# A minibinder against a cyanobacterial DUF433 protein

The target was a DUF433 domain-containing protein from Cyanobacteriota, possibly a single domain of the full protein. Its site combined helices and loops bearing aromatic, polar and charged side chains.

Target sequence: MNKRTQLLEVIAALPEELVDQALNYVQMLQHPIQITPGVCGGQARIRNTRIPLWTLVSYRQQGAPDEELLANYPGLTAEDLSAAWHYYEQNPEQIDQEIAQDDLV

Starting 88-residue minibinder: MSIEEKFDEAFSPERKKKLVKLMLRMGFDVESEEEAEKYLDEFLERAKEKIAEAAENGTKLGDMFESPEDQELWAIVLMILRKYEKEQ

Modelled complex:
Amino acid sequence: MNKRTQLLEVIAALPEELVDQALNYVQMLQHPIQITPGVCGGQARIRNTRIPLWTLVSYRQQGAPDEELLANYPGLTAEDLSAAWHYYEQNPEQIDQEIAQDDLV
Amino acid sequence: MSIEEKFDEAFSPERKKKLVKLMLRMGFDVESEEEAEKYLDEFLERAKEKIAEAAENGTKLGDMFESPEDQELWAIVLMILRKYEKEQ
């Protein structure tokens, strides 16, 4: 049994009092920017990928157009990038600090 | 300049040491700097092969994810390569 079929069976069997909570959790997993302790050092990432947001922002600041990013990260969508840029606009100091900590240049 | 030469210039020994420390801070599943360095060296060789293959065949860079850590390292490596290229 594949995991998608297994998930559907688990959801179908959920007690009614848990349905709203499960729906809210699933909707939160679809949020385009996630922060999870132990993943990407606890830094913001795109959905459930291991792609740190600060790397995308740094890449763009170097002049990369969205099309180049999408070509280099085939699992990302234009919507993902729009969400990333919006997150940066709301959290510029956080992301700027993460970029600056990388003394790789 | 060849792909090999670009990688050699972008990933100097000094820059690789810094990247190894970053890998440990970000929680890569490696137990030491030595283990992280070995993983990085093997990853960089795979990345060079994929980029050269894509450039020669006109194909897009593929997903290099053999593990979640490959996905994360790919993002960092691409950022560094572009940053180094822009500085030229």
């Amino acid at each position: 049994m594949n995991k998608r079929t297994q998930l559907l069976e688990v959801i179908a069997a959920l007690p009614e009092e848990l349905v709203d909570q499960a729906l809210n959790y699933v909707q939160m997993l679809q949020h385009p920017i996630q922060i999870t302790p132990g993943v990407c050092g606890g830094q913001a990432r795109i959905r459930n990928t291991r792609i740190p947001l600060w790397t995308l922002v740094s890449y763009r600041q170097q002049g990369a157009p969205d099309e180049e990013l999408l070509a280099n990260y085939p699992g990302l969508t234009a919507e993902d990038l729009s969400a990333a840029w919006h997150y940066y606009e709301q959290n510029p100091e956080q992301i700027d600090q993460e970029i600056a900590q990388d003394d790789l240049v | 300049m060849s792909i090999e030469e670009k990688f050699d210039e972008a990933f100097s020994p000094e820059r690789k040491k810094k990247l190894v420390k970053l890998m440990l801070r970000m929680g890569f599943d490696v137990e030491s700097e030595e283990e992280a360095e070995k993983y990085l060296d093997e990853f960089l060789e795979r990345a060079k092969e994929k980029i050269a293959e894509a450039a020669e065949n006109g194909t897009k860079l593929g997903d290099m994810f053999e593990s979640p850590e490959d996905q994360e390292l790919w993002a960092i490596v691409l950022m560094i390569l572009r940053k180094y290229e822009k500085e030229q």

All structures and binding effects described here, however plausible, were computed rather than measured.

In the starting model, binder helix 4 ran from target R50, past T55 and Y59, to Q62 and E68. Binder helix 2 met the target's C40–G41 loop, W54 and C-terminal tail. A script chose the mutations, building each variant on the current lead, initially the starting design. Mutations always refer to the binder.

## Helix 2 and the face of helix 4

L22G/E72A was predicted to diminish binding. Binder L22 had rested against target W54, while binder E72 had touched target C40 and P52 and formed a salt bridge with R50. The variant could not be placed reliably, so its contacts were unknown. Lost packing, a lost charge pair or glycine's poor helix propensity could each have contributed.

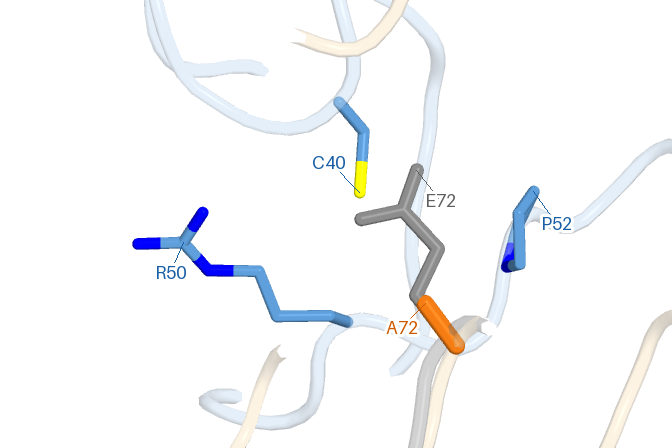
E72A near target C40, R50 and P52, with the old side chain gray, the new one orange and target residues blue. Dashes in these pictures mark polar contacts in a single prediction; the description keeps to bonds found in a majority of the models.

R15F/M79H was less likely to bind, by the model. Binder R15 had hydrogen-bonded to the backbone of target L104, and binder M79 had lain across target W54, T55 and S58. No dependable pose emerged. A rigid, polar histidine may have suited that patch poorly, but its effect could not be separated from that of R15F.

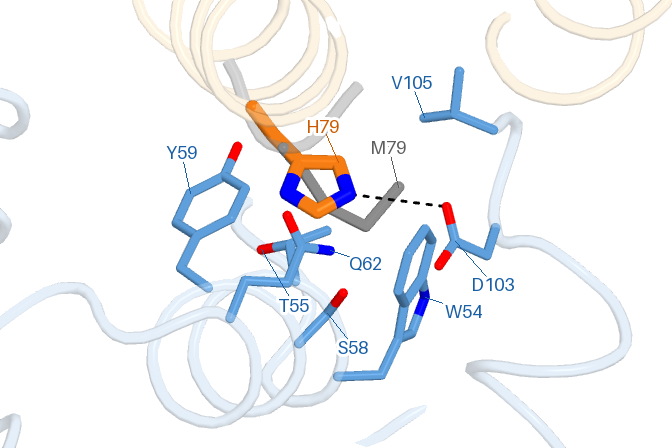
M79H among target W54, T55, S58, Y59 and Q62.

With R15V/R82I, predicted affinity was lower. Binder R82 had stretched along target Y59, Q62 and A64, hydrogen-bonding to the Q62 backbone and pairing with E68. Neither new side chain could supply arginine's polar interactions, a possible explanation that the uncertain pose left unconfirmed.

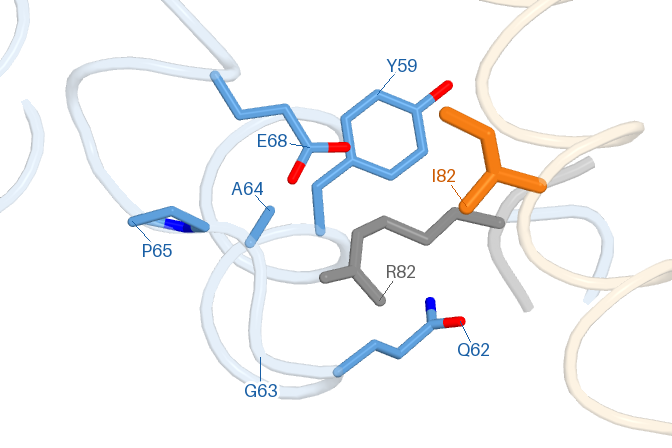
R82I beside target Y59, Q62, A64 and E68.

R15Y/M79S was predicted to destabilize the complex, and its placement was also unreliable. Serine was probably too small and polar to replace methionine against target W54, T55 and S58, although removing binder R15's hydrogen bond to the target tail may have mattered too.

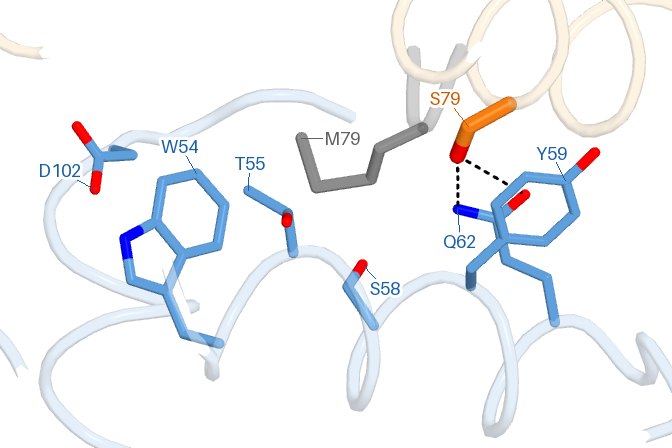
M79S facing target W54, T55, S58 and Y59.

## Helix 4 and the target's tyrosines

R82Y left predicted affinity about the same. The tyrosine kept the contacts with target Y59, Q62, A64 and E68, and replaced the E68 salt bridge with a hydrogen bond. A positive charge therefore seemed dispensable here when the side chain still offered a broad surface and a polar tip.

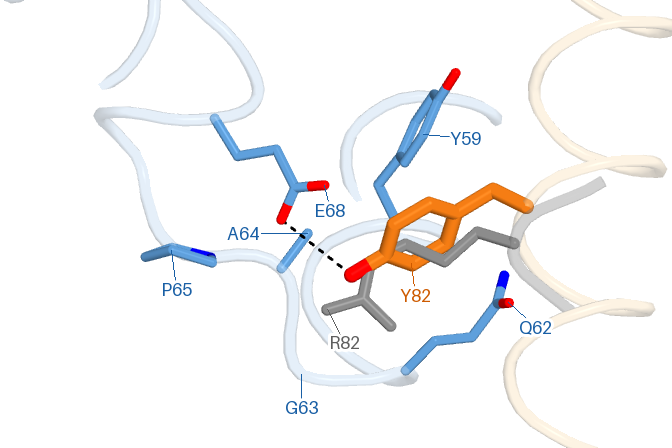
R82Y alongside target Y59, Q62, A64 and E68.

L78Y was about as likely to bind as the current lead, by the model. Binder L78 had nestled against target Y59, N72 and Y73. Tyrosine retained Y59 and N72, lost Y73 and hydrogen-bonded to target E68. Elsewhere, binder M26 and E72 lost their packing against target C40, so gains and losses may have cancelled.

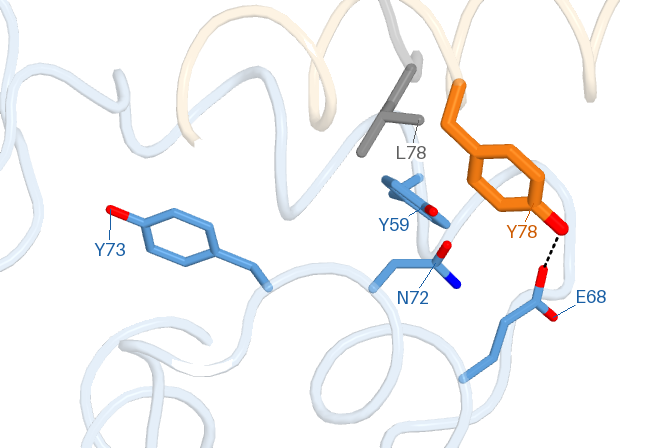
L78Y with target Y59, E68, N72 and Y73.

E87Y made no appreciable difference to predicted binding. At the end of helix 4, binder E87 had only grazed target V105, and tyrosine found no lasting partner. Binder K18's salt bridge to target D103 also disappeared, without an evident net cost.

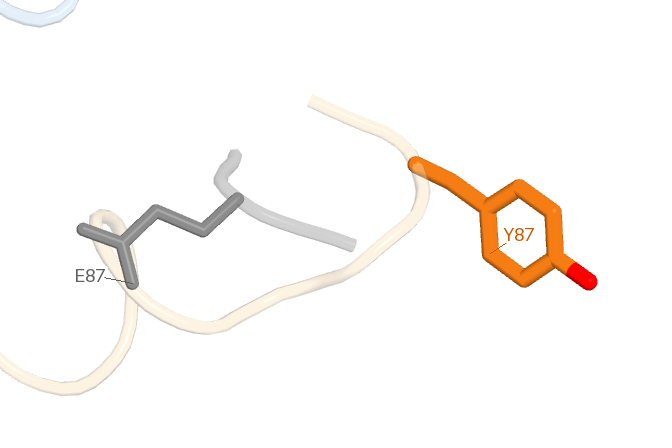
E87Y, with the old binder laid onto the new pose and no target residue near enough to draw.

D63T/W74S was predicted neither to stabilize nor to destabilize the complex. Binder loop position 63 only brushed the target, before and after. Binder W74 had touched target Y73 and hydrogen-bonded to the N72 backbone, whereas serine made no persistent contact. Despite its size, the tryptophan appeared to contribute little.

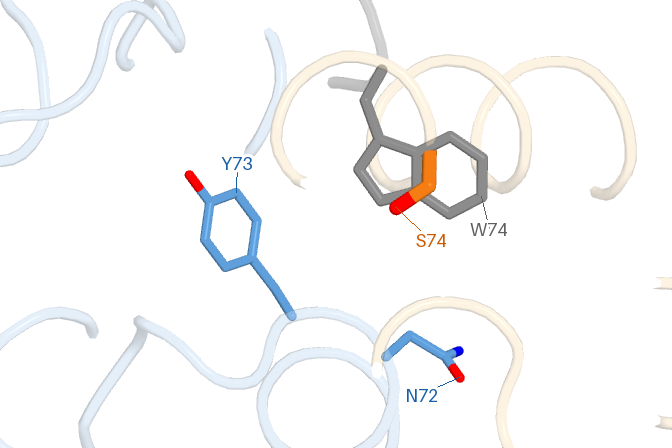
W74S near target N72 and Y73.

## The target's tail and C40 loop

For L19F/M79I, predicted affinity was essentially unchanged. Binder F19 met target L104 as leucine had. Binder I79 kept target T55 and reached Y59, giving up methionine's contacts with W54, S58 and Q62. A branched hydrophobic residue thus seemed acceptable at this position.

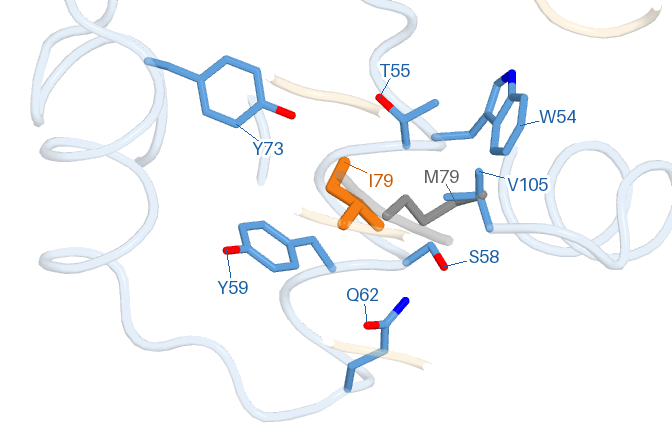
M79I among target W54, T55, S58 and Y59.

R15Q had little effect on predicted binding, and the starting design remained the current lead. Glutamine preserved the hydrogen bond to the backbone of target L104. A backbone partner does not require a charged side chain, which may explain the tolerance.

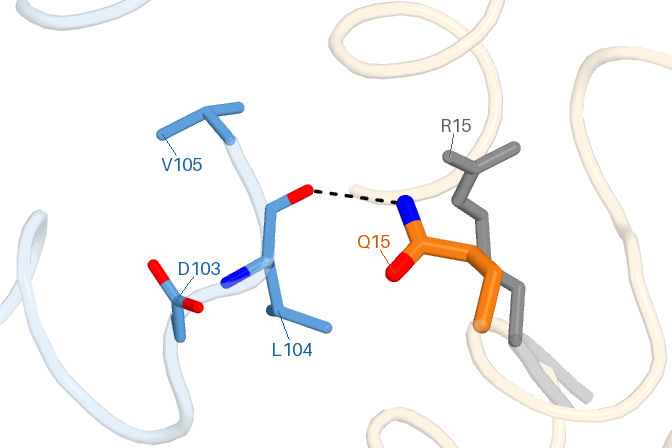
R15Q beside target D103, L104 and V105.

M26K was predicted to boost binding greatly and became the current lead. On binder helix 2, M26 had touched target C40 and P52 and shared a backbone hydrogen bond with G41. Lysine stayed against target C40 and formed a hydrogen bond to Q43. This loop apparently suited a side chain with a nonpolar stem and a hydrogen-bonding end. Added packing of binder K18 and M79 against the target tail may also have helped.

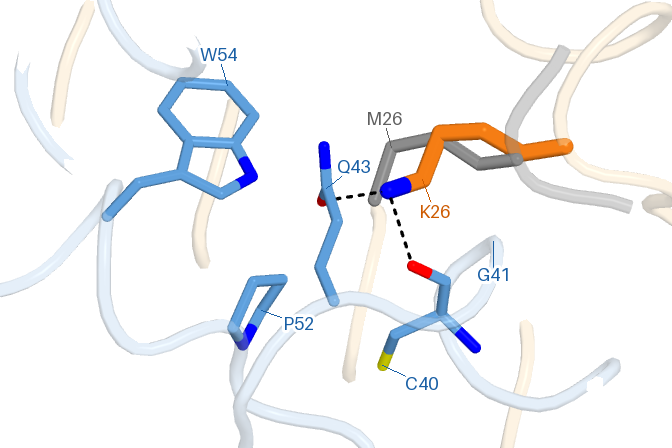
M26K with target C40, G41, Q43, P52 and W54.

## Helix 4 and the surface from target R50 to Q62

Q71E/M79V was more likely to bind, by the model, and both mutations joined K26 in the current lead. Like the glutamine before it, binder E71 touched target R50 and I51 and hydrogen-bonded to the R50 backbone; its negative charge may have complemented that arginine. Binder V79 kept target T55 and S58, gained Y59 and withdrew from W54 and the tail, perhaps a neater fit. Binder F65 also gained contact with target P74. Neither mutation could be credited alone.

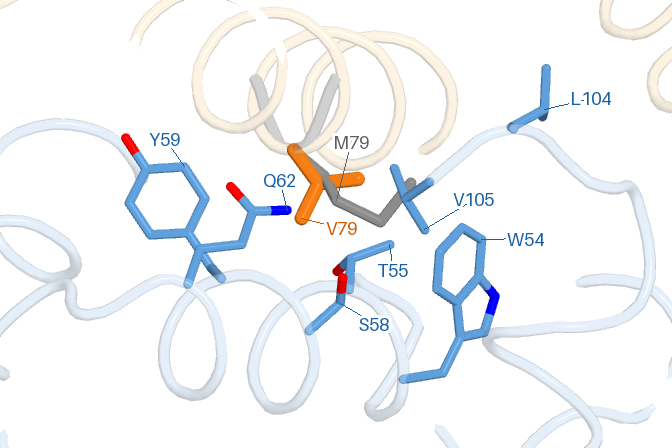
M79V facing target W54, T55, S58, Y59 and Q62.

V79R was predicted to destabilize the complex severely. Arginine retained valine's contacts, reached target W54 and formed a salt bridge with D103, so the contacts alone did not explain the result. Confining a long, charged side chain in the middle of the interface may have cost more than the salt bridge returned.

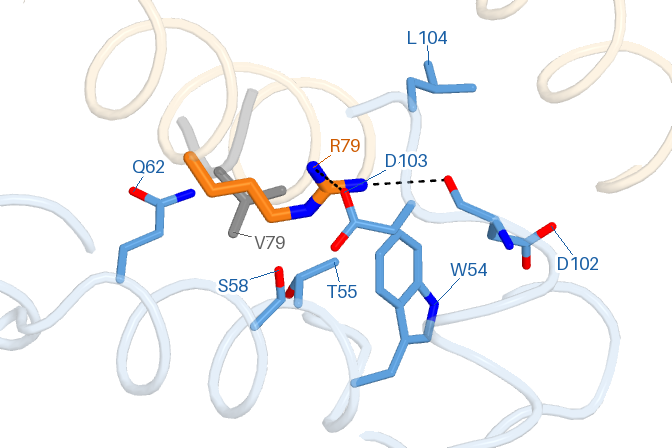
V79R among target W54, T55, S58, Q62 and D103.

With I76Q/V79Q, predicted affinity was far lower. Binder position 76 still touched target W54, while Q79 exchanged valine's packing for hydrogen bonds to target S58, Q62 and the T55 backbone. Binder R82 also lost its packing against target E68. Amides must shed water to enter an interface, and the new bonds probably failed to repay that cost and the loss of hydrophobic surface.

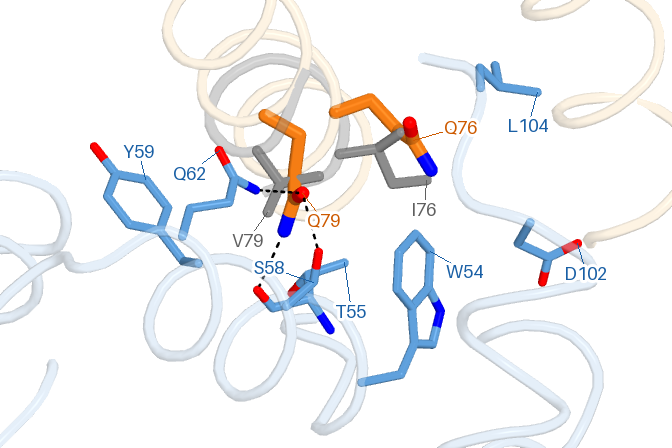
V79Q and I76Q with target W54, T55, S58, Y59 and Q62.

R15N/K83L was much less likely to bind, by the model. Binder position 15 remained in only glancing contact with target L104. Binder L83 kept the backbone hydrogen bond to target Q62 and the V105 contact, and added packing against Q62. Farther away, binder K26 lost contact with target C40. These modest changes did not clearly account for so large a drop.

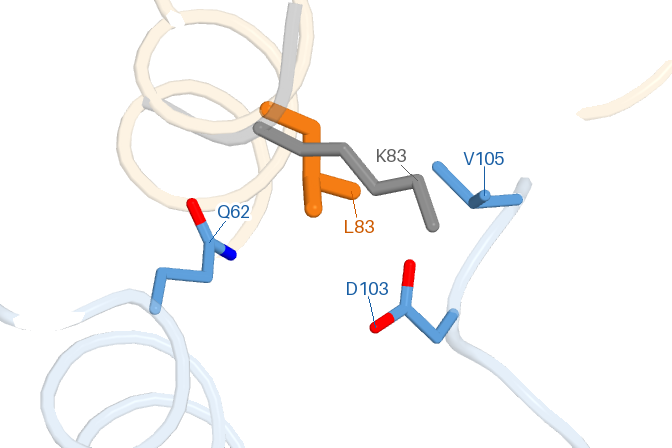
K83L near target Q62, D103 and V105.

## Around target C40, W54 and the C-terminus

K26Y/M64F was predicted to stabilize the complex and became the current lead, retaining E71 and V79. Binder Y26 kept lysine's contacts with target C40 and G41 and its hydrogen bond to Q43, while also lying against Q43 and hydrogen-bonding to W54. Binder E72 gained a hydrogen bond to the target C40 backbone. Binder loop position 64 had no consistent target contact with either residue. Tyrosine thus seemed the likelier contributor, though an effect of F64 within the binder could not be excluded.

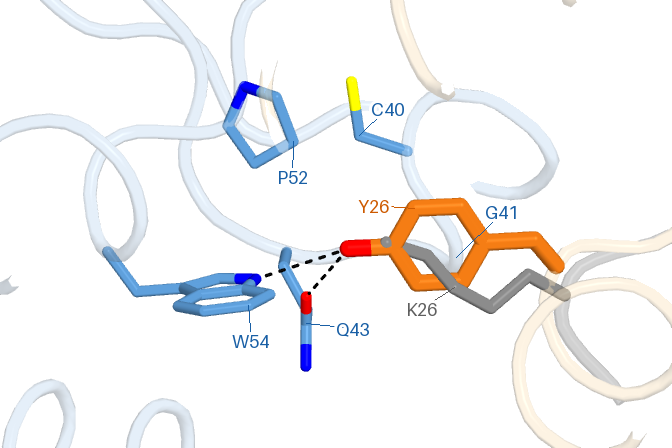
K26Y beside target C40, G41, Q43 and W54.

E72Q/V79M was predicted to diminish binding sharply. Binder Q72 stayed against target C40 and R50, but lost the R50 salt bridge and the hydrogen bond to the C40 backbone. Binder M79 traded target T55 and Y59 for W54 and S58. Because earlier leads had accommodated methionine, the missing charge was a plausible cause, although the variant did not isolate it.

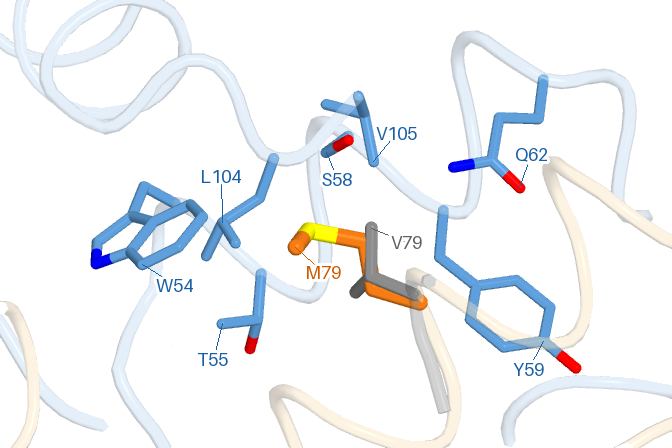
V79M among target W54, T55, S58, Y59 and V105.

R15L/K83A left predicted affinity about where it was and was not carried forward. Binder L15 settled against target L104, which arginine had only skimmed. Binder A83 preserved the contact with target V105 and the hydrogen bond to Q62, which used the binder's backbone and so needed no long side chain.

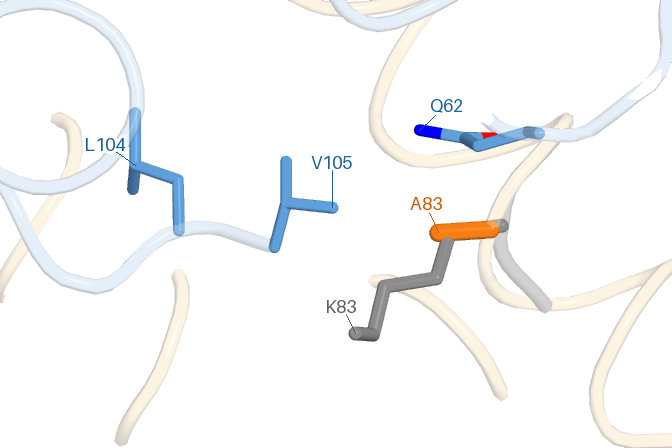
K83A with target Q62, L104 and V105.

## The interface as a whole

The best design overall carried M26Y/M64F/Q71E/M79V, and its predicted affinity was far higher than that of the starting design. Its interface was modelled with confidence.

Final sequence: MSIEEKFDEAFSPERKKKLVKLMLRYGFDVESEEEAEKYLDEFLERAKEKIAEAAENGTKLGDFFESPEDEELWAIVLVILRKYEKEQ

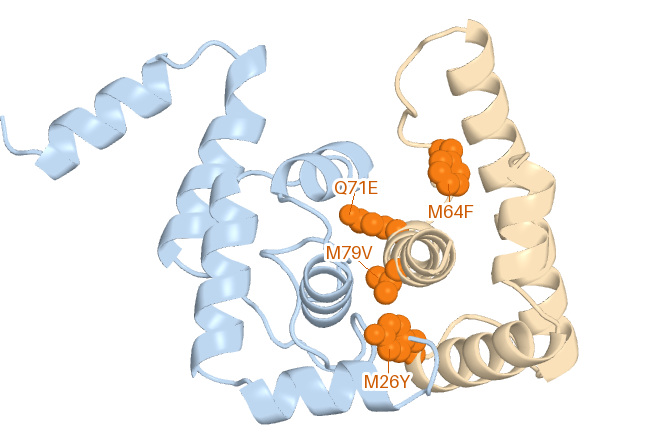
The final complex, with the target pale blue, the binder pale orange and side chains that differ from the start as orange spheres.

At binder position 26, the predictions favored a side chain able to lie against target C40 and hydrogen-bond to Q43. Lysine gave the clearest evidence, and tyrosine also reached target W54. Beside target R50, they favored glutamate at binder positions 71 and 72, though both were tested only in paired mutations. At binder position 79, a compact hydrophobic residue such as valine appeared to suit target T55 and Y59.

Nonpolar binder residues supported these contacts: L19 and I80 against target L104, I76 against target W54, and L78 against target Y59 and Y73. Binder position 82 accepted arginine or tyrosine, each combining packing with a polar link to target E68. Binder positions 63, 74 and 87 tolerated the changes tried, while results at 15 and 83 varied with the substitution and its partner.

The predictions argued most directly against arginine at binder position 79, even with an added salt bridge. On the weaker evidence of paired mutations, they also favored avoiding polar residues at 76 and 79, glycine at 22, isoleucine at 82, R15N/K83L, and loss of the negative charge at 72.